Scientist: A tryptophan sits among the strands that form this site on nicotinic acid mononucleotide adenyltransferase from a Marinimicrobia bacterium. The binder is a nanobody, numbered sequentially along its chain.

The target sequence is MRNYLIISLLFLSVGFCQQIIHTTAYENGNIKSITYYNKTRNGLEKVKYEQYYKNGQKMEEITFKDDKQVGKWTFYNIDGSVRGVIEY

The starting nanobody is QVQLVESGGGLVQAGGSLRLSCAASRSVSSAIRMGWYRQAPGKQRELVADILIGGSTNYADSVKGRFTIARDNAKNTAYLQMNSLKPEDTAVYYCNAVKYLGGRVELWGQGTQVTVSS

Predicted starting complex, target first:
């Protein structure tokens, strides 16, 4: 499967941490995924991941800390209704 | 490295049944989602069914009531029971698993052909 990777970088510079955002898109141009990183003194740390359906609706919202599952993970049906929630 | 291998495809008459299996080379018990997609000639790959780690299932409208997805983490396997098969179910079926280890990791099988003749 060929994936089209679109990388968008947004810097929030407040003198401490910078957040970097990586996006991918479907062939129709709609957002497929967004990965959020915090820039730390030790490099990039993945902190959040969002996946989308081809129609633009959110499929899942996932959070991490120290490479571990944390927080509330939410999964959606294609119609936007909540399908499931897992709390870590 | 985890590899996913599909089996159980083949040629079947309309109205018949097949059970697809997706075996993982290593544990997929941490996979938050396992599922099946299909791609018919000239069409885009579409979701058929998936199952969350908590047991919640989702089905494409075209297969609801006919297909059933299940997972057996002890056997590192997912199953798709396909009943009342129709010629329009003809496609290559792909197993998919999603894991989160420092980020989202998506795994795909090589696919298995299902052909439903009228």
């Amino acid at each position: 499967m060929r994936n089209y990777l679109i990388i968008s970088l947004l810097f929030l510079s407040v003198g401490f941490c910078q957040q970097i955002i990586h996006t991918t898109a479907y062939e129709n141009g709609n957002i497929k995924s967004i990965t959020y990183y915090n820039k730390t003194r030790n490099g990039l740390e993945k902190v959040k991941y969002e996946q989308y359906y081809k129609n633009g609706q959110k499929m899942e919202e996932i959070t991490f800390k120290d490479d571990k599952q944390v927080g509330k993970w939410t999964f959606y049906n294609i119609d936007g209704s909540v399908r499931g929630v897992i709390e870590y | 490295q985890v590899q996913l291998v599909e089996s159980g495809g083949g040629l079947v008459q309309a109205g018949g049944s097949l059970r697809l299996s997706c075996a993982a080379s290593r544990s997929v018990s941490s996979a938050i989602r396992m599922g099946w997609y299909r791609q018919a000639p000239g069409k885009q790959r579409e979701l058929v069914a998936d199952i969350l780690i908590g047991g919640s299932t989702n089905y494409a409208d075209s297969v609801k009531g006919r297909f059933t997805i299940a997972r057996d983490n002890a056997k590192n396997t997912a199953y798709l029971q396909m009943n009342s098969l129709k010629p329009e179910d003809t496609a290559v079926y792909y197993c998919n698993a999603v894991k989160y280890l420092g980020g989202r990791v998506e795994l795909w099988g090589q696919g298995t052909q299902v052909t439903v003749s009228s």

Colleague: That is the target's Trp73, flanked by hydrophobic side chains, with charged Glu60 and Arg83 also in the site. All structures and binding changes here are computed by a model, not measured.

Scientist: The first round puts threonine in place of the binder's Leu52, which rests against the target's Phe75 and Arg83 from CDR2. Is complex formation predicted to be favoured or disfavoured?

Colleague: Disfavoured, so leucine stays. The model finds no reliable pose, perhaps because threonine is too short and polar to cover Phe75.

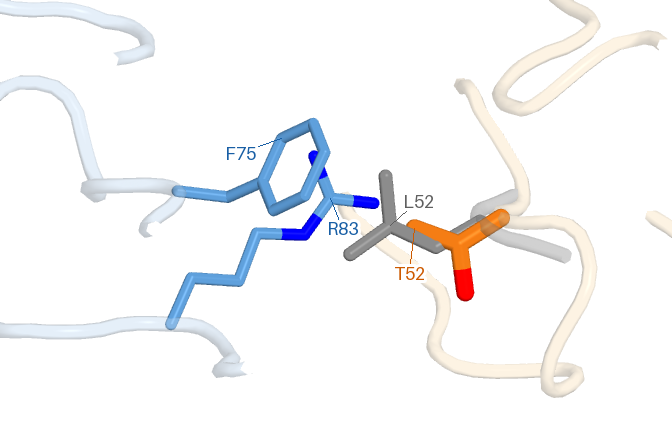
Threonine in place of Leu52, overlaid on the earlier pose near Phe75 and Arg83, with the old side chain gray, the new one orange and target residues blue. These views use one predicted model apiece and draw its polar contacts as dashes; the text follows the consensus of the predictions, so the two can differ.

Scientist: Next is proline in place of Tyr100 in CDR3. The tyrosine contacts the target's Tyr49, Ile62, Phe64 and Trp73 and hydrogen-bonds to Glu60. Is the predicted effect enhancing, neutral or detrimental?

Colleague: Strongly enhancing, making this the best design so far. The pose shifts, and proline lies against the target's Trp73 and Tyr88. The binder's Arg33 gains contact with Phe75, Gln44 with Glu27, and Asn58 with Tyr53. Its Arg104 stops packing against Gln51 but now reaches Ile62 and Trp73. A compact, rigid residue may let the loop settle differently.

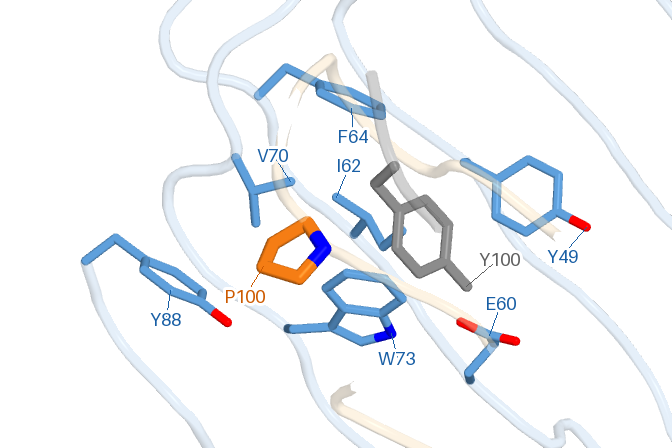
Proline in place of Tyr100, with target residues including Tyr49, Glu60, Trp73 and Tyr88.

Scientist: Now take glutamate in place of Ser56 and isoleucine in place of Arg104. The serine hydrogen-bonds to the target's Arg83. The arginine lies against Tyr49, Ile62 and Trp73, hydrogen-bonds to Gln51 and forms a salt bridge with Glu60. True or false: predicted binding weakens.

Colleague: True, greatly, and neither is kept. No dependable pose emerges. Isoleucine cannot make arginine's polar bonds, but the two mutations' effects cannot be separated.

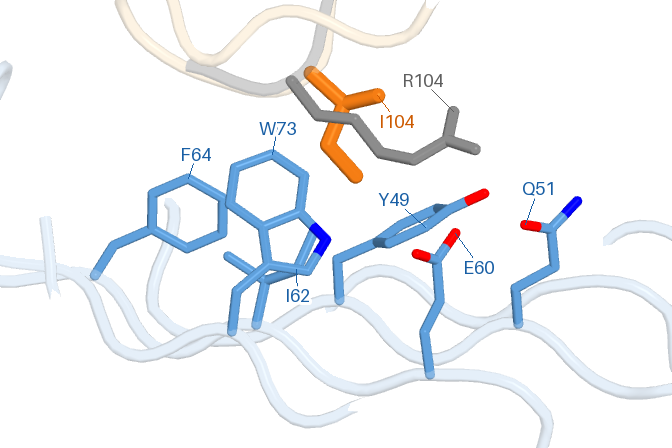
Isoleucine in place of Arg104, with the target's Tyr49, Gln51, Glu60, Ile62 and Trp73.

Scientist: Does the model favour binding with tyrosine in place of Leu52, the neighbour of the target's Phe75 and Arg83?

Colleague: It disfavours it, so leucine remains. Tyrosine keeps both contacts and adds Gly84, but the binder's Arg33 loses Phe75 and its Asn58 stops packing against Arg83. The ring probably displaces its neighbours.

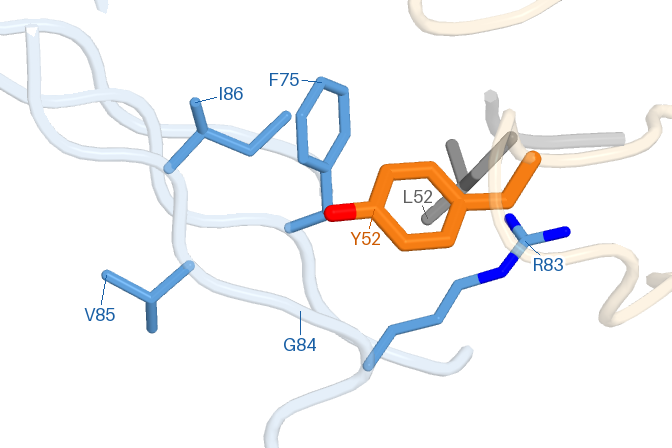
Tyrosine in place of Leu52, with target residues including Phe75, Arg83 and Gly84.

Scientist: How would you classify isoleucine in place of Val28, a CDR1 residue with no lasting target contact?

Colleague: Neutral in the prediction, and not adopted. Isoleucine makes no lasting contact either. The binder's Gln44 gains a hydrogen bond to the target's Glu27 backbone, without evident benefit.

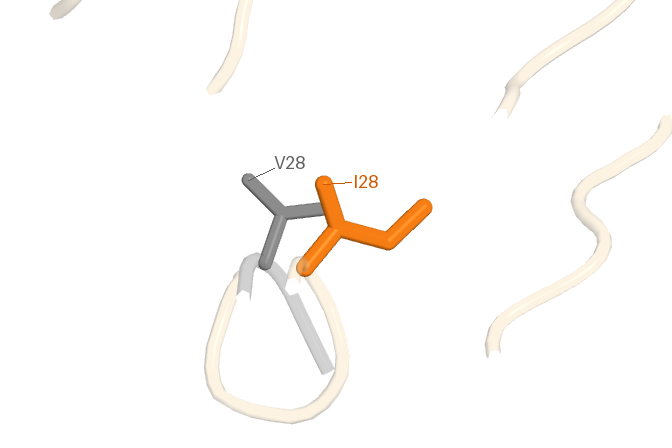
Isoleucine in place of Val28, with no target residue close enough to draw.

Scientist: True or false: lysine in place of Arg104, the CDR3 partner of the target's Glu60 and Gln51, weakens predicted binding.

Colleague: True, so arginine stays. Lysine keeps the same partners and even adds a hydrogen bond to Tyr49, so the contacts don't explain it. Arginine's broad, flat guanidinium group may simply fit better.

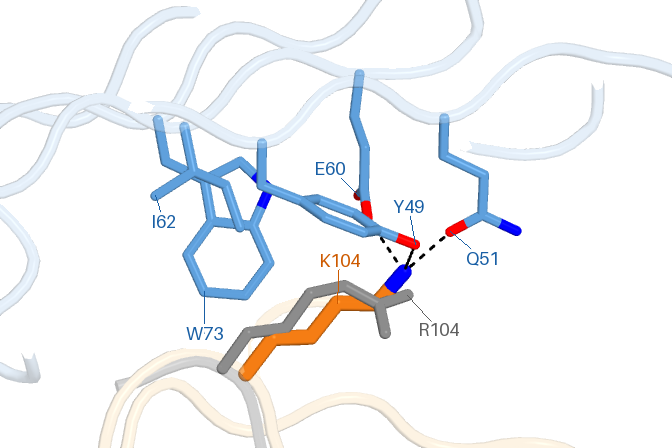
Lysine in place of Arg104, with the target's Tyr49, Gln51, Glu60, Ile62 and Trp73.

Scientist: And with phenylalanine in place of Arg104, which also lies along the target's Tyr49, Ile62 and Trp73, is the complex favoured?

Colleague: It is predicted to be heavily disfavoured, and the mutation is dropped. The pose becomes uncertain. A ring offers Glu60 and Gln51 no polar partner, so this spot seems to need both arginine's charge and its shape.

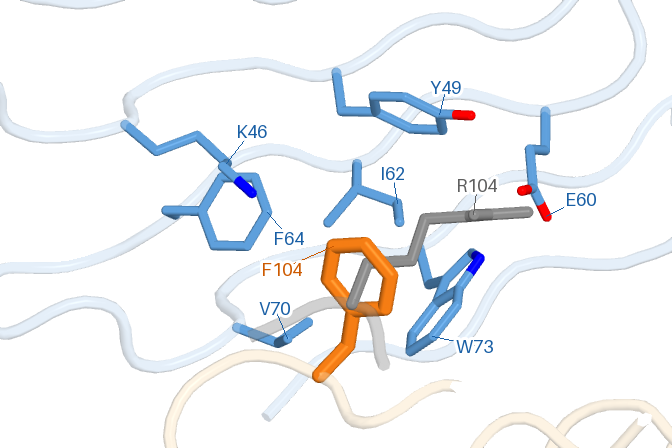
Phenylalanine in place of Arg104, with target residues including Tyr49, Glu60, Ile62 and Trp73.

Scientist: What is the effect of tryptophan in place of Pro100, which sits against the target's Trp73 and Tyr88?

Colleague: Detrimental to predicted affinity, so proline stays. Tryptophan reaches Ile62, Phe64, Val70 and Trp73, but the binder's Gly103 loses its backbone hydrogen bond with the target's Lys68. As with tyrosine, a large ring may hold the loop in a less suitable shape.

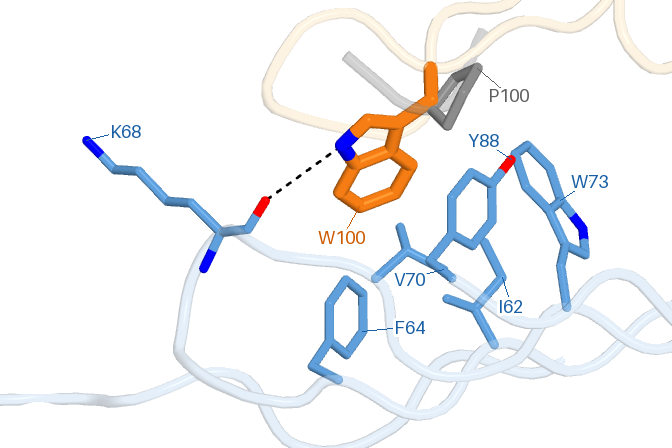
Tryptophan in place of Pro100, with target residues including Ile62, Phe64, Lys68 and Trp73.

Scientist: In CDR1, Ile32 touches the target's Trp73, Phe75 and Ile86. True or false: valine in place of Ile32 makes a weaker binder.

Colleague: False, it is predicted to be stronger and becomes the best design so far. Valine keeps all three contacts, so they don't explain the gain. One carbon fewer may fit more comfortably.

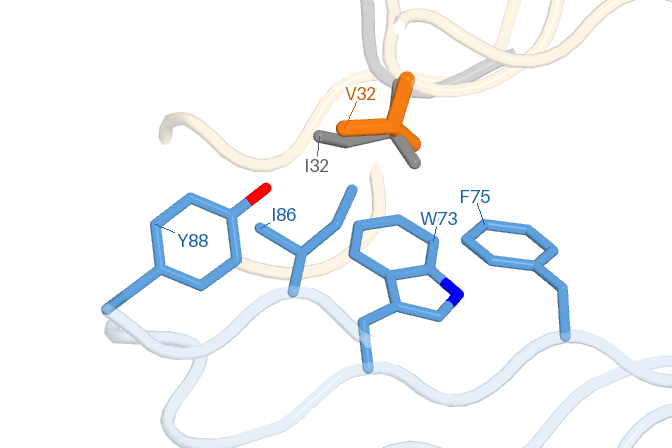
Valine in place of Ile32, with the target's Trp73, Phe75, Ile86 and Tyr88.

Scientist: On that background, does isoleucine in place of Val28, still clear of the target, favour or disfavour the complex?

Colleague: Neither; predicted formation is essentially unaffected, and Val28 stays. Isoleucine again finds no stable partner.

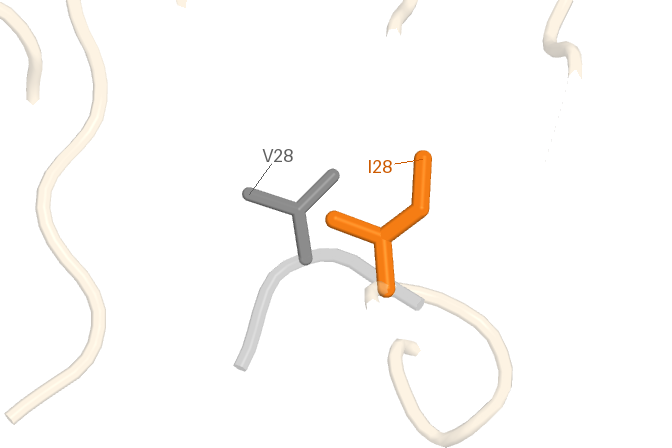
Isoleucine in place of Val28, with no target residue within drawing range.

Scientist: This round combines glutamate in place of Asp50 with isoleucine in place of Ser56. Both old residues hold the target's Arg83, by a salt bridge and hydrogen bonds respectively. Enhancing, neutral or detrimental?

Colleague: Severely detrimental in the model, and both are discarded. No convincing pose remains. Glutamate's extra length could misplace the charge, and isoleucine lacks a hydroxyl, but either could be responsible.

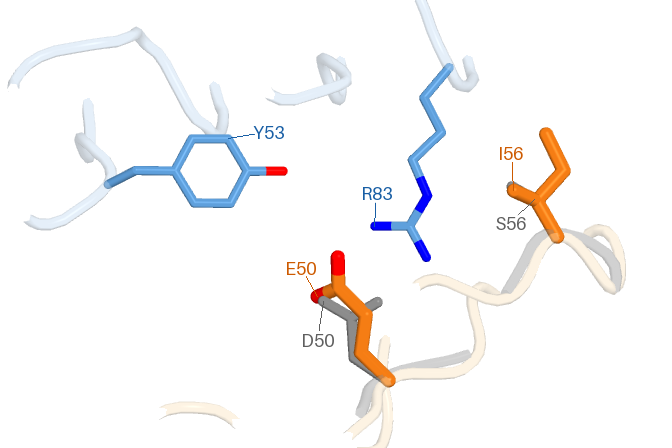
Glutamate in place of Asp50 and isoleucine in place of Ser56, overlaid on the earlier pose near Tyr53 and Arg83.

Scientist: True or false: alanine in place of Thr57, which only grazes the target's Arg83, weakens binding.

Colleague: False; predicted binding barely shifts, and threonine is retained. Alanine grazes Arg83 too, suggesting this side chain contributes little.

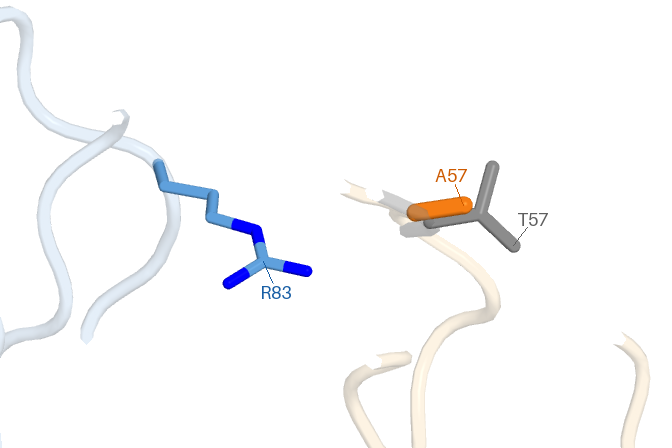
Alanine in place of Thr57, beside the target's Arg83.

Scientist: Consider serine in place of Gly54 with alanine in place of Asn58. The glycine has no regular target contact, while the asparagine leans on Arg83. Is binding favoured?

Colleague: Favoured, by prediction, and both join the best design so far. Ser54 makes no regular contact and Ala58 only brushes Arg83. The contacts don't account for the gain, and neither mutation can be credited alone.

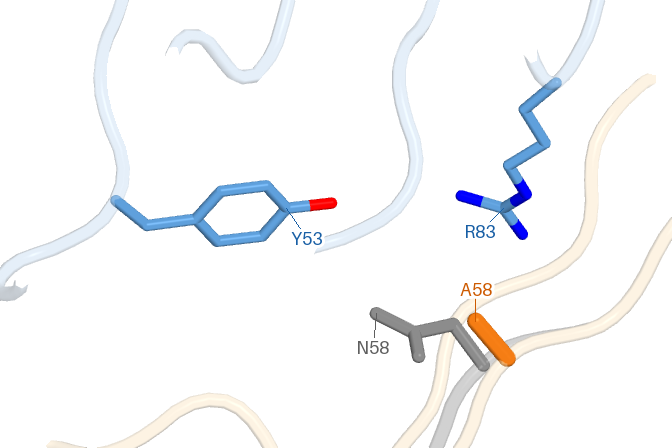
Alanine in place of Asn58, with the target's Tyr53 and Arg83.

Scientist: How do you classify tryptophan in place of Val32, which nestles against the target's Trp73, Phe75 and Ile86?

Colleague: Very detrimental to modelled affinity, so valine stays. Tryptophan keeps those contacts and adds Val85, but is probably too bulky. That fits valine's advantage over isoleucine.

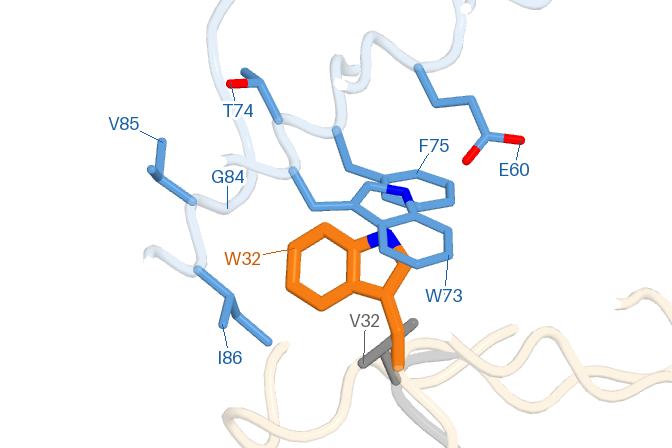
Tryptophan in place of Val32, with target residues including Trp73, Phe75, Val85 and Ile86.

Scientist: True or false: asparagine in place of Leu52, against the target's Phe75 and Arg83, weakens predicted binding.

Colleague: True, by a wide margin, so it is rejected. The model cannot place the binder with confidence. Asparagine is roughly leucine's size but polar, suggesting that hydrophobic character matters as well as fit.

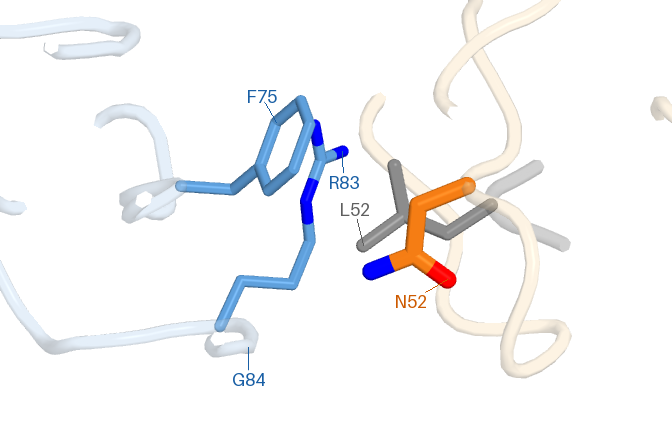
Asparagine in place of Leu52, with the target's Phe75, Arg83 and Gly84.

Scientist: What about serine in place of Leu52 with threonine in place of Ser56? The leucine covers the target's Phe75, and both old residues touch Arg83. Favoured or disfavoured?

Colleague: Strongly disfavoured in the prediction, and neither carries forward. There is no trustworthy pose. Losing leucine could suffice, given the earlier rounds, so threonine's own effect is unknown.

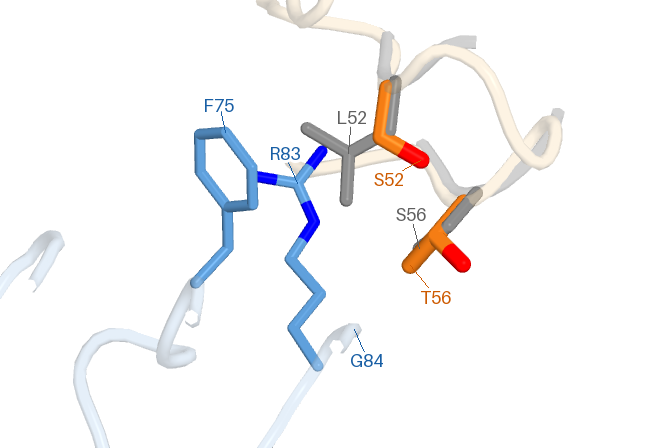
Serine in place of Leu52 and threonine in place of Ser56, overlaid on the earlier pose near Phe75, Arg83 and Gly84.

Scientist: Is leucine in place of Ser29, a CDR1 residue without a persistent target contact, enhancing, neutral or detrimental?

Colleague: Predicted to be neutral, and serine stays. Leucine doesn't engage the target either, which likely explains it.

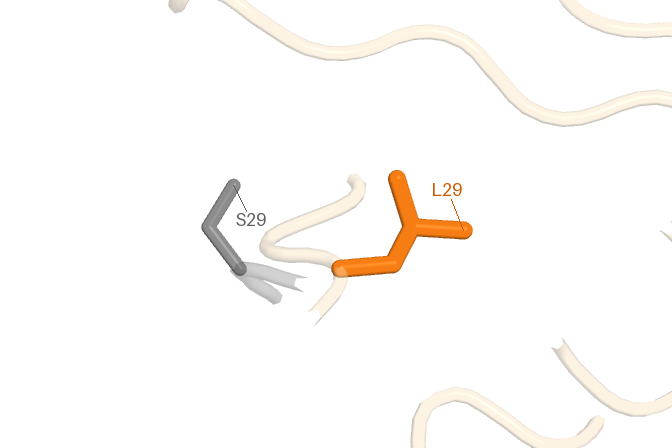
Leucine in place of Ser29, with no target residue near enough to show.

Scientist: Which design is best overall?

Colleague: The one with Val32, Ser54, Ala58 and Pro100. It is predicted to bind far better than the start, though its modelled interface is only moderately confident.

Its sequence is QVQLVESGGGLVQAGGSLRLSCAASRSVSSAVRMGWYRQAPGKQRELVADILISGSTAYADSVKGRFTIARDNAKNTAYLQMNSLKPEDTAVYYCNAVKPLGGRVELWGQGTQVTVSS

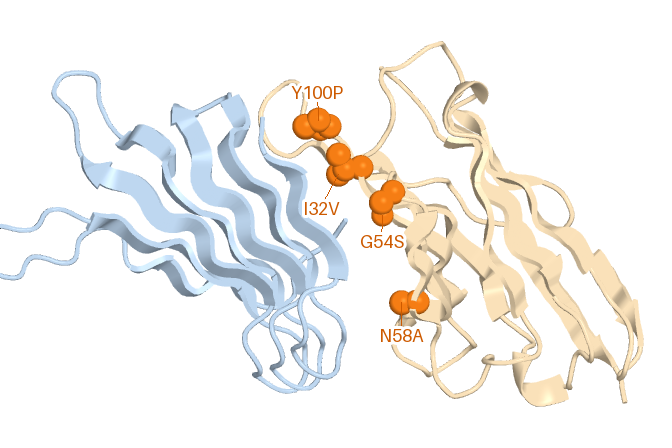
The final complex, with the target pale blue, the binder pale orange and side chains that differ from the start as orange spheres.

Scientist: So what does this target want from a binder?

Colleague: The predictions favour compact hydrophobic residues around the target's Trp73 and Phe75: the binder's Val32, Leu52 and Pro100, supported by Val98 on Trp73 and Arg33 on Phe75. Polar contacts flank that patch. The binder's Arg104 pairs with Glu60 and Gln51, Gly103 bonds to the Lys68 backbone, and Asp50 and Ser56 hold Arg83, although those two are never changed alone.

The predictions argue against large aromatic rings at binder positions 32, 52 and 100, polar residues at 52, and replacing Arg104, even with lysine. The mutations at 28, 29 and 57 matter little. Here the model appears to favour a close fit over extra contacts.